# Reading a minibinder interface on the CdiA tRNA nuclease domain

The surface this binder covers is built from a helix, neighbouring strands and loops, mostly near the start of the target chain, and it mixes hydrophobic and polar side chains. The target is a bacterial tRNA nuclease CdiA C-terminal domain-containing protein, and the binder is a helical miniprotein of 68 residues.

Target sequence: MSQGHITANGVILQQHEISTVVFLTQQGFDVSLIPPQRRKGAHTPDIRMLGLDWEMKRPKGRSAHTIKRAFKSASRQSSNIIFDLRSSKIPDEANLPKLEKEFADIRSVKRLLIITKNGKIVDKAK

Starting binder: EEEEEKRRILRLIRKVFGDDEDYEIFKDYLKNRENMEFLLRYLRTLPEEEQEESLRDYFRRYLKKLRQ

Predicted starting complex, target first:
């Protein structure tokens, strides 16, 4: 599998965002970084990938509410969401059902891509 | 093969920034494996003649963000 490209567009990512982007390109996805908007109140998705704009979340919390809060936050920023579970303190068997529930419940989100703790990709569309 | 490309990038960093007072900062940045892989995948998309200028721009922005 060919590794994907990164188009940086002058954006400097935080370390956890670098990790997620590197992983996606290792899987063969081409990733373009989206420069942040300067206009107040506007939120800019993090990356363009697969012809879509995506918000990336990498939850680290242990709370039962961590997934729900992160999903709601991401849903306000894009209809396409990437969840990178590799830093989560909660096992995939607990996180995945929560993500599926939020995806089903929040109609504005059309695409959900999940990076599991064992490095697999789950890609859901509705 | 990836090790060979990493060595090429390190040589390029030395060529471009070897006399720069911030050279050690850039070397430390590249000790992080994910940072090195990010940079490799970024530069790989560029024609060889653009890589030096793009690298200067990238690390200038990196320093600016680091020092804010």
């Amino acid at each position: 599998m060919s590794q994907g490209h990164i188009t940086a567009n002058g954006v400097i990512l935080q370390q956890h965002e670098i990790s997620t982007v590197v992983f996606l390109t290792q899987q063969g996805f081409d990733v373009s970084l989206i420069p942040p908007q300067r206009r107040k109140g506007a939120h800019t998705p993090d990356i363009r990938m697969l012809g879509l704009d995506w918000e990336m979340k990498r939850p680290k919390g242990r709370s039962a509410h961590t997934i729900k809060r992160a999903f709601k936050s991401a849903s306000r920023q894009s209809s396409n969401i990437i969840f990178d579970l590799r830093s989560s303190k909660i096992p995939d068997e607990a996180n995945l059902p929560k993500l599926e529930k939020e995806f089903a419940d929040i109609r504005s989100v059309k695409r959900l891509l999940i990076i599991t703790k064992n490095g697999k990709i789950v890609d859901k569309a509705k | 093969e990836e090790e060979e490309e990493k060595r090429r990038i390190l040589r390029l960093i030395r060529k471009v920034f070897g006399d720069d007072e911030d050279y050690e900062i850039f070397k430390d940045y590249l000790k992080n494996r994910e940072n090195m892989e990010f940079l490799l995948r970024y530069l790989r998309t560029l024609p060889e003649e653009e890589q030096e200028e793009s690298l200067r721009d990238y690390f200038r922005r990196y320093l600016k963000k680091l020092r804010q």

Binder helices 3 and 4 form the interface. Every structure and effect here comes from a computer prediction, with nothing measured in a lab. All mutations are in the binder, and each mutant is compared with the baseline, the best design up to that point.

## 1. Arg41Glu

Q: Arg41, in helix 3, hydrogen-bonds to target Gln3 and Thr25 and rests against Ile6 and Thr25. What does reversing its charge do?

A: Computed binding goes down, and the binder has no reliable placement. The shorter, acidic glutamate probably cannot replace arginine's reach or its hydrogen-bond donors.

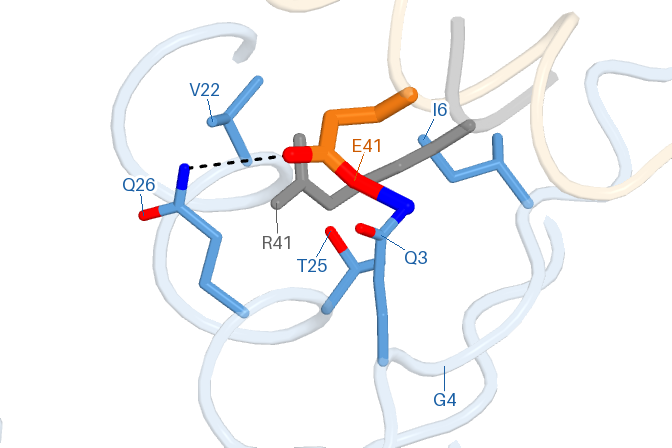
Arg41Glu near target Gln3, Ile6 and Thr25, with the old side chain gray, the new one orange and target residues blue. These views use one predicted model apiece and draw its polar contacts as dashes; some don't hold up in repeat predictions, and the text doesn't count them.

## 2. Glu37Leu/Tyr42Met/Arg61His

Q: In helix 3, Glu37 touches target Val22 and hydrogen-bonds to Gln26, while Tyr42 meets target Ala8. In helix 4, Arg61 lies against target Gly10 and Ile12, bonding to the Gly10 backbone. What if all three change?

A: Computed binding goes up sharply, and this mutant becomes the baseline. The new residues keep the packing but drop those hydrogen bonds. Binder Phe38 now reaches target Val21, and Arg41 shifts its contacts, gaining a backbone-to-backbone hydrogen bond with target Ile6. Leucine plausibly suits the hydrophobic Val22 better than glutamate does, though no single mutation can be credited.

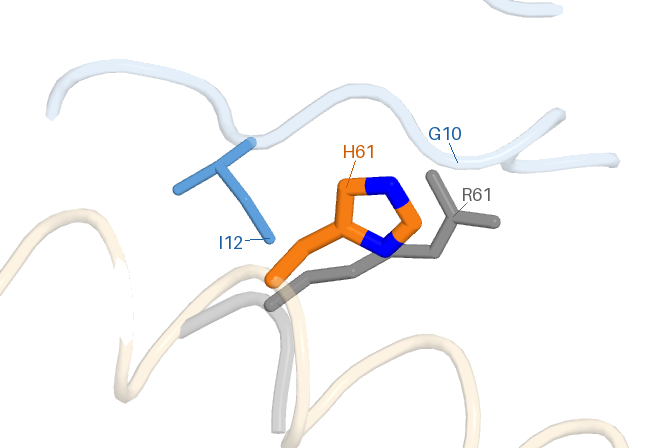
Arg61His beside target Gly10 and Ile12.

## 3. Glu34Asp/Leu40Ile/Phe59Ile

Q: Glu34, in helix 3, touches and hydrogen-bonds to target Ser19. Leu40 and Phe59 make no lasting target contact. How does this trio fare?

A: Computed binding falls. Asp34 keeps the Ser19 bond and adds contact with target Val22, while binder Arg44 loses its bond to the target Gln3 backbone. The isoleucines remain off the interface and may disturb the binder's own packing.

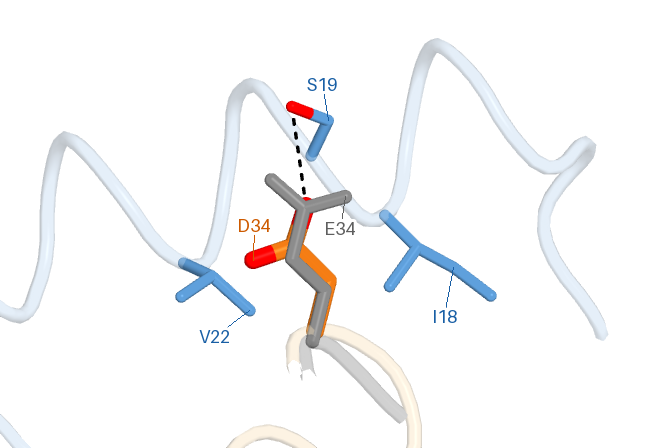
Glu34Asp with target Ile18, Ser19 and Val22.

## 4. Asn32Leu

Q: Asn32, in the loop before helix 3, only grazes target Gln15. What happens with leucine here?

A: Computed binding drops steeply, leaving no trustworthy bound arrangement. So faint a contact does not explain this. Asparagine often stabilizes turns and helix starts, so it may help position helix 3.

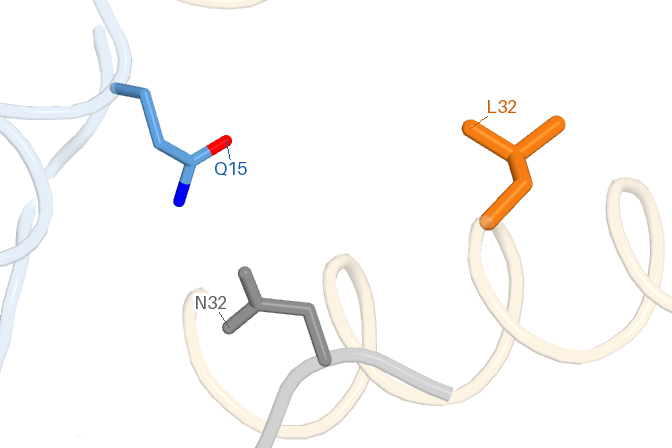
Asn32Leu overlaid on the baseline pose, near target Gln15.

## 5. Leu37Phe/Asp57Glu/Tyr58Asn

Q: Leu37 sits against target Val22. In helix 4, Asp57 brushes target Gly10 and Tyr58 covers target Ile12. What follows from replacing them together?

A: There is a large fall in computed binding, and the binder's position becomes uncertain. Extra bulk at 37 or the missing ring at 58 could be responsible, but this mutant cannot separate the causes.

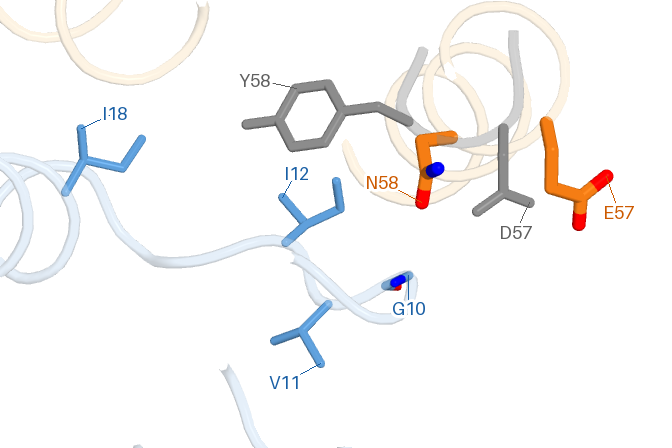
Asp57Glu/Tyr58Asn overlaid on the baseline pose, with target Gly10, Val11 and Ile12.

## 6. Glu34Arg/Met42Ile/Lys65Gln

Q: Glu34 bonds to target Ser19, Met42 touches target Ala8, and Lys65 in helix 4 leans on target Ile12. How do a charge reversal, a branched side chain and a neutral amide combine?

A: Computed binding goes far down, with no dependable complex to inspect. Arginine may be a poor partner for Ser19, or isoleucine may fit beside Ala8 less easily than flexible methionine.

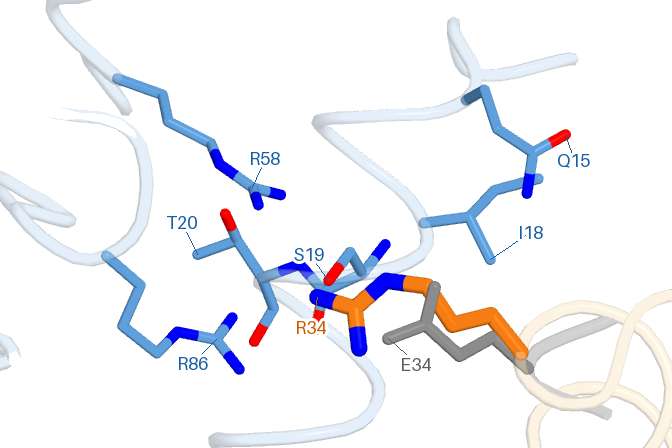
Glu34Arg overlaid on the baseline pose, with target Gln15, Ser19, Arg58 and Arg86.

## 7. Tyr58Leu

Q: Tyr58 lies against target Ile12. What does a smaller, aliphatic side chain do here?

A: It sends computed binding sharply down, and no convincing pose emerges. Hydrophobicity alone seems insufficient. The broad tyrosine side chain probably covers Ile12 better, which also fits the result of mutant 5.

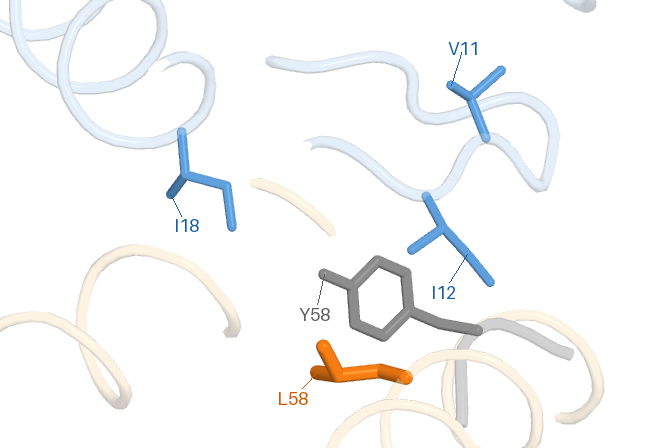
Tyr58Leu with target Val11, Ile12 and Ile18.

## 8. Arg41Tyr

Q: In the baseline, Arg41 touches target Gln3, Ile6 and Gln26, and hydrogen-bonds to Thr25, Gln26 and the backbones of Ile6 and Val22. How does tyrosine compare?

A: Computed binding rises greatly, and Tyr41 is carried into the new baseline. It keeps arginine's packing partners, adds packing against Thr25, and retains the Ile6 and Gln26 bonds. Binder Phe38 gains target Val22, although Arg44 loses its bonds to the target backbone at Gln3 and Gly4. A rigid ring with a polar tip appears to fill this site well enough to outweigh the lost hydrogen bonds.

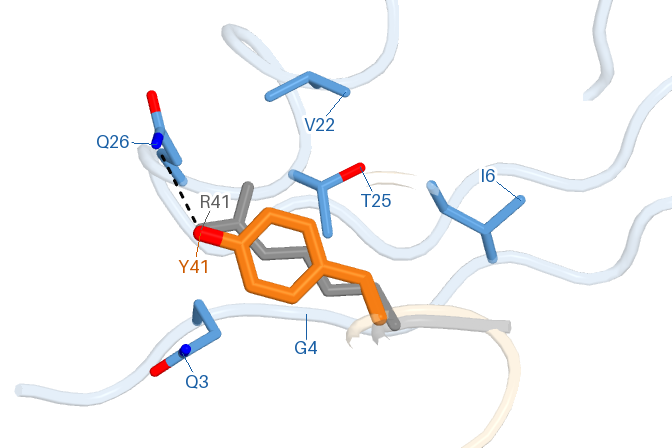
Arg41Tyr among target Gln3, Ile6, Thr25 and Gln26.

## 9. Met42Phe

Q: Met42 contacts Ala8 in a target loop. What does an aromatic ring bring to this position?

A: Computed binding goes down a long way. Phe42 still meets Ala8 and binder Thr45 gains target Ile6, but Phe38 loses target Val21 and Val22, and His61 loses target Gly10. The stiff ring may shift the binder off its seat, consistent with the gain when Tyr42 is among the residues replaced in mutant 2.

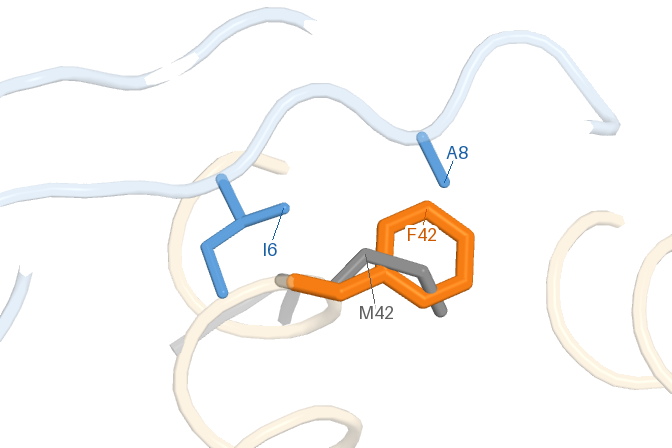
Met42Phe beside target Ile6 and Ala8.

## 10. Glu34Asp/Glu52Met/Ser54Leu

Q: Glu34 bonds to target Ser19, whereas Glu52 and Ser54 in helix 4 have no consistent target partner. What if the first shortens and the others turn hydrophobic?

A: The result is lower computed binding. Asp34 holds on to Ser19, Met52 and Leu54 find no stable target contact, and binder His61 loses target Gly10. Any effect of the added hydrophobic residues is probably indirect.

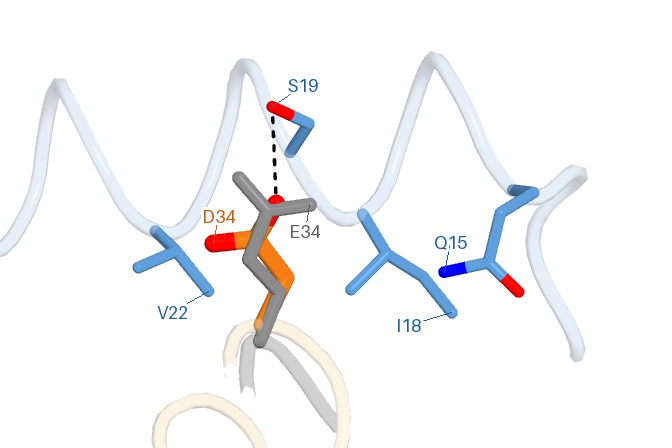
Glu34Asp near target Gln15, Ile18, Ser19 and Val22.

## 11. Tyr41Trp/Met42Leu/His61Met

Q: Tyr41 spans target Gln3, Ile6, Thr25 and Gln26. Met42 meets target Ala8, and His61 touches target Gly10 and Ile12. How does this more hydrophobic set perform?

A: Computed binding plunges, and the binder cannot be placed with confidence. Tryptophan is larger than tyrosine and lacks its hydroxyl, but either accompanying mutation could matter as much.

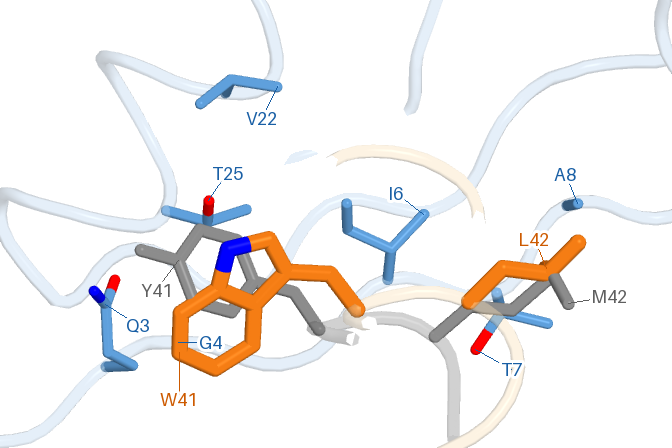
Tyr41Trp/Met42Leu with target Gln3, Ile6, Ala8 and Thr25.

## 12. Tyr29Arg/Asn32Glu/Glu34Pro

Q: Tyr29 in helix 2 skims target Ile18, Asn32 grazes target Gln15, and Glu34 bonds to target Ser19. What comes of rewriting this stretch?

A: Computed binding goes down heavily, and the predicted docking is unreliable. Proline cannot supply glutamate's side-chain bond and may alter helix 3. Losing Asn32 is also suspect, given mutant 4.

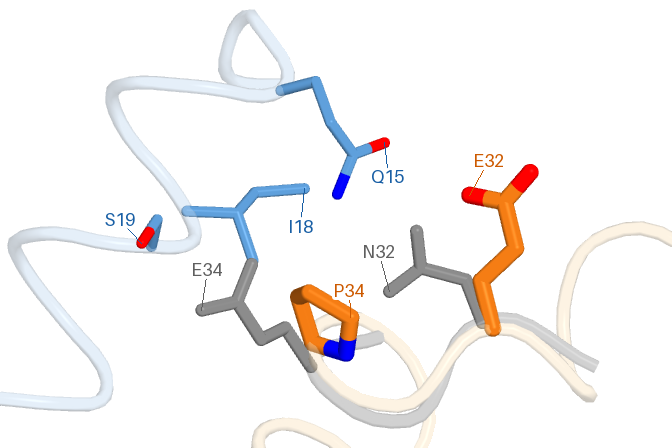
Asn32Glu/Glu34Pro overlaid on the baseline pose, with target Gln15, Ile18 and Ser19.

## 13. Glu34Asp

Q: Glu34 touches and bonds to target Ser19. What does shortening it do on its own?

A: Computed binding is essentially unchanged, and the baseline keeps Glu34. Aspartate preserves the Ser19 interactions, though binder Phe38 loses target Val22. Either acid seems adequate, which points to the accompanying mutations in mutant 10 and, less directly, in mutant 3.

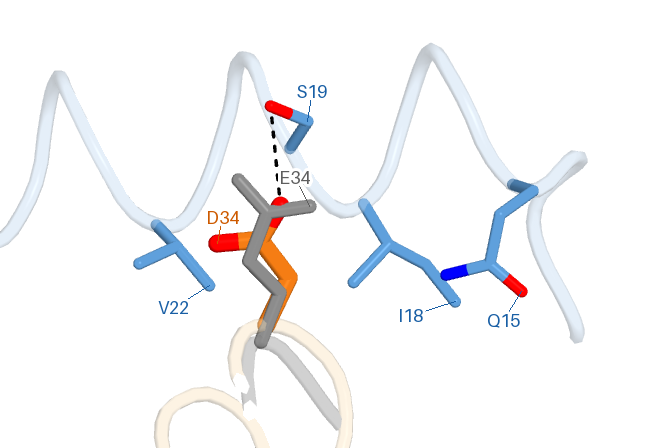
Glu34Asp with target Ser19 and nearby Gln15, Ile18 and Val22.

## 14. Leu37Phe

Q: Leu37 rests on Val22 in the target helix. How does a larger hydrophobic residue behave as the only mutation?

A: Computed binding falls sharply. Phe37 has no persistent target contact, and binder Phe38 loses target Val21. The ring apparently cannot settle where leucine does.

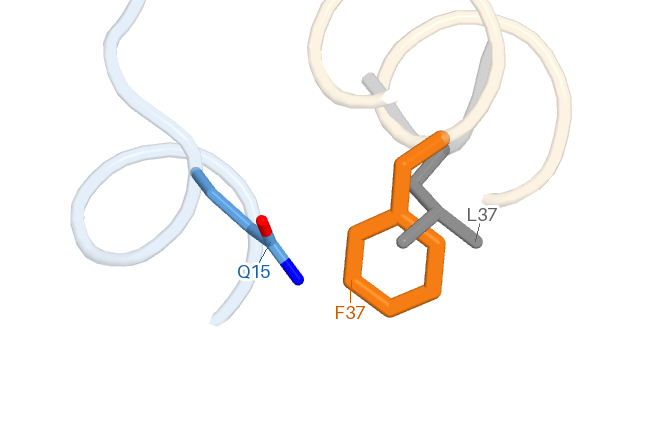
Leu37Phe near target Gln15, with the baseline binder overlaid on the mutant's pose.

## 15. Tyr41Thr/Arg44Tyr/Lys65Asn

Q: Tyr41 bridges target Ile6 and Gln26, Arg44 touches target Gln3, and Lys65 contacts target Ile12 and bonds to its backbone. What if the ring moves one helical turn along and residue 65 shortens?

A: Computed binding goes down. Thr41 bonds to target Gln3 and touches His5, Ile6 and Thr25, while Tyr44 bonds to target His5 and the Gln3 and Gly4 backbones. However, the bonds to target Ile6, Gln26 and Ile12 disappear. The new polar contacts seemingly fail to repay those losses.

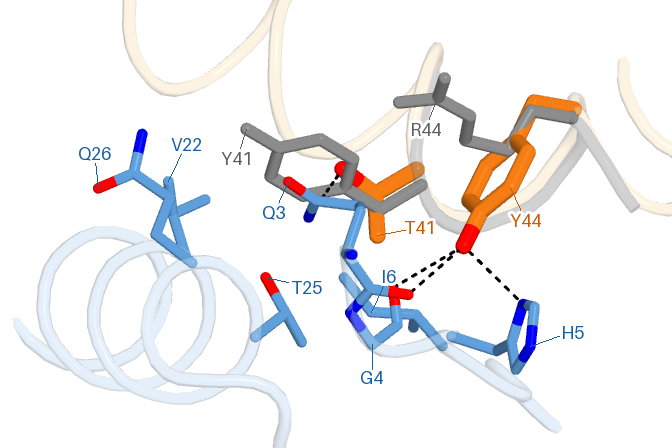
Tyr41Thr/Arg44Tyr with target Gln3, Gly4, His5, Ile6 and Gln26.

## 16. Leu37Ile

Q: Leu37 contacts target Val22. What happens with its isomer, which branches closer to the backbone?

A: Computed binding declines. Ile37 still touches Val22, but binder Tyr41 loses its bond to target Gln26. Side-chain shape here may influence how helix 3 sits.

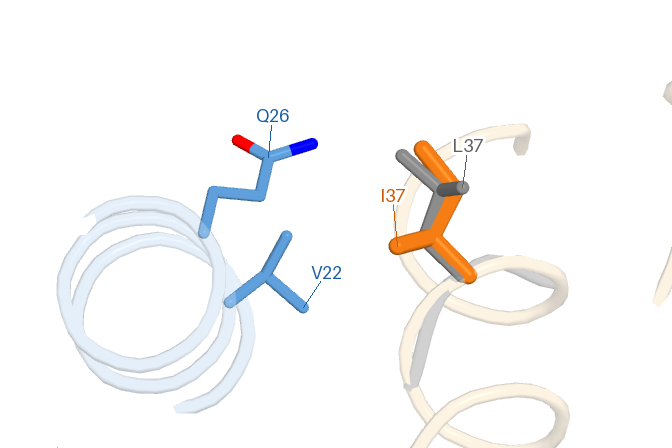
Leu37Ile beside target Val22 and Gln26.

## What this target wants from a binder

The best design is mutant 8, carrying Glu37Leu/Arg41Tyr/Tyr42Met/Arg61His. Its computed binding is far above the starting design's, and its interface is predicted with confidence.

Final binder: EEEEEKRRILRLIRKVFGDDEDYEIFKDYLKNRENMLFLLYMLRTLPEEEQEESLRDYFRHYLKKLRQ

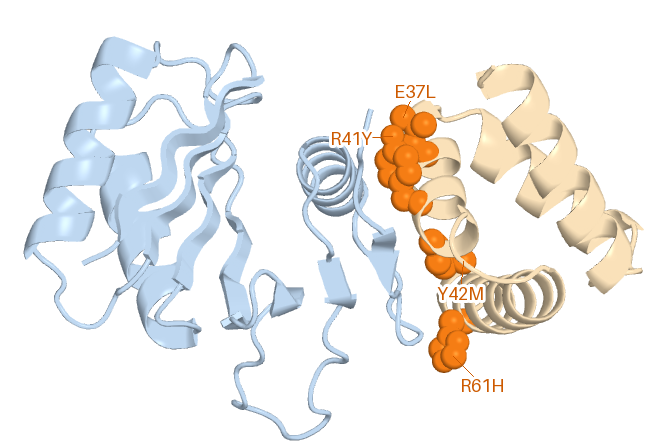
The whole final complex, with the target pale blue, the binder pale orange and side chains that differ from the start as orange spheres.

The predictions favor a closely fitted hydrophobic face on binder helix 3: leucine at 37 against target Val22, tyrosine at 41 between target Ile6 and Gln26, and flexible methionine at 42 against target Ala8. Binder Phe38, never mutated here, lies among target Ile6, Ile18, Val21, Val22 and Leu33. At the polar edge, either acid at 34 bonds to target Ser19, and the untested binder Asn35 bonds to target Gln15.

On helix 4, binder Tyr58, His61, Tyr62 and Lys65 gather around target Ile12, with the clearest evidence for keeping tyrosine at 58. The predictions disfavor phenylalanine at 37 or 42, isoleucine at 37, glutamate at 41, and leucine at 32 or 58. They also favor caution with residues that hardly meet the target, such as binder Asn32, since these may hold the binding helices in place.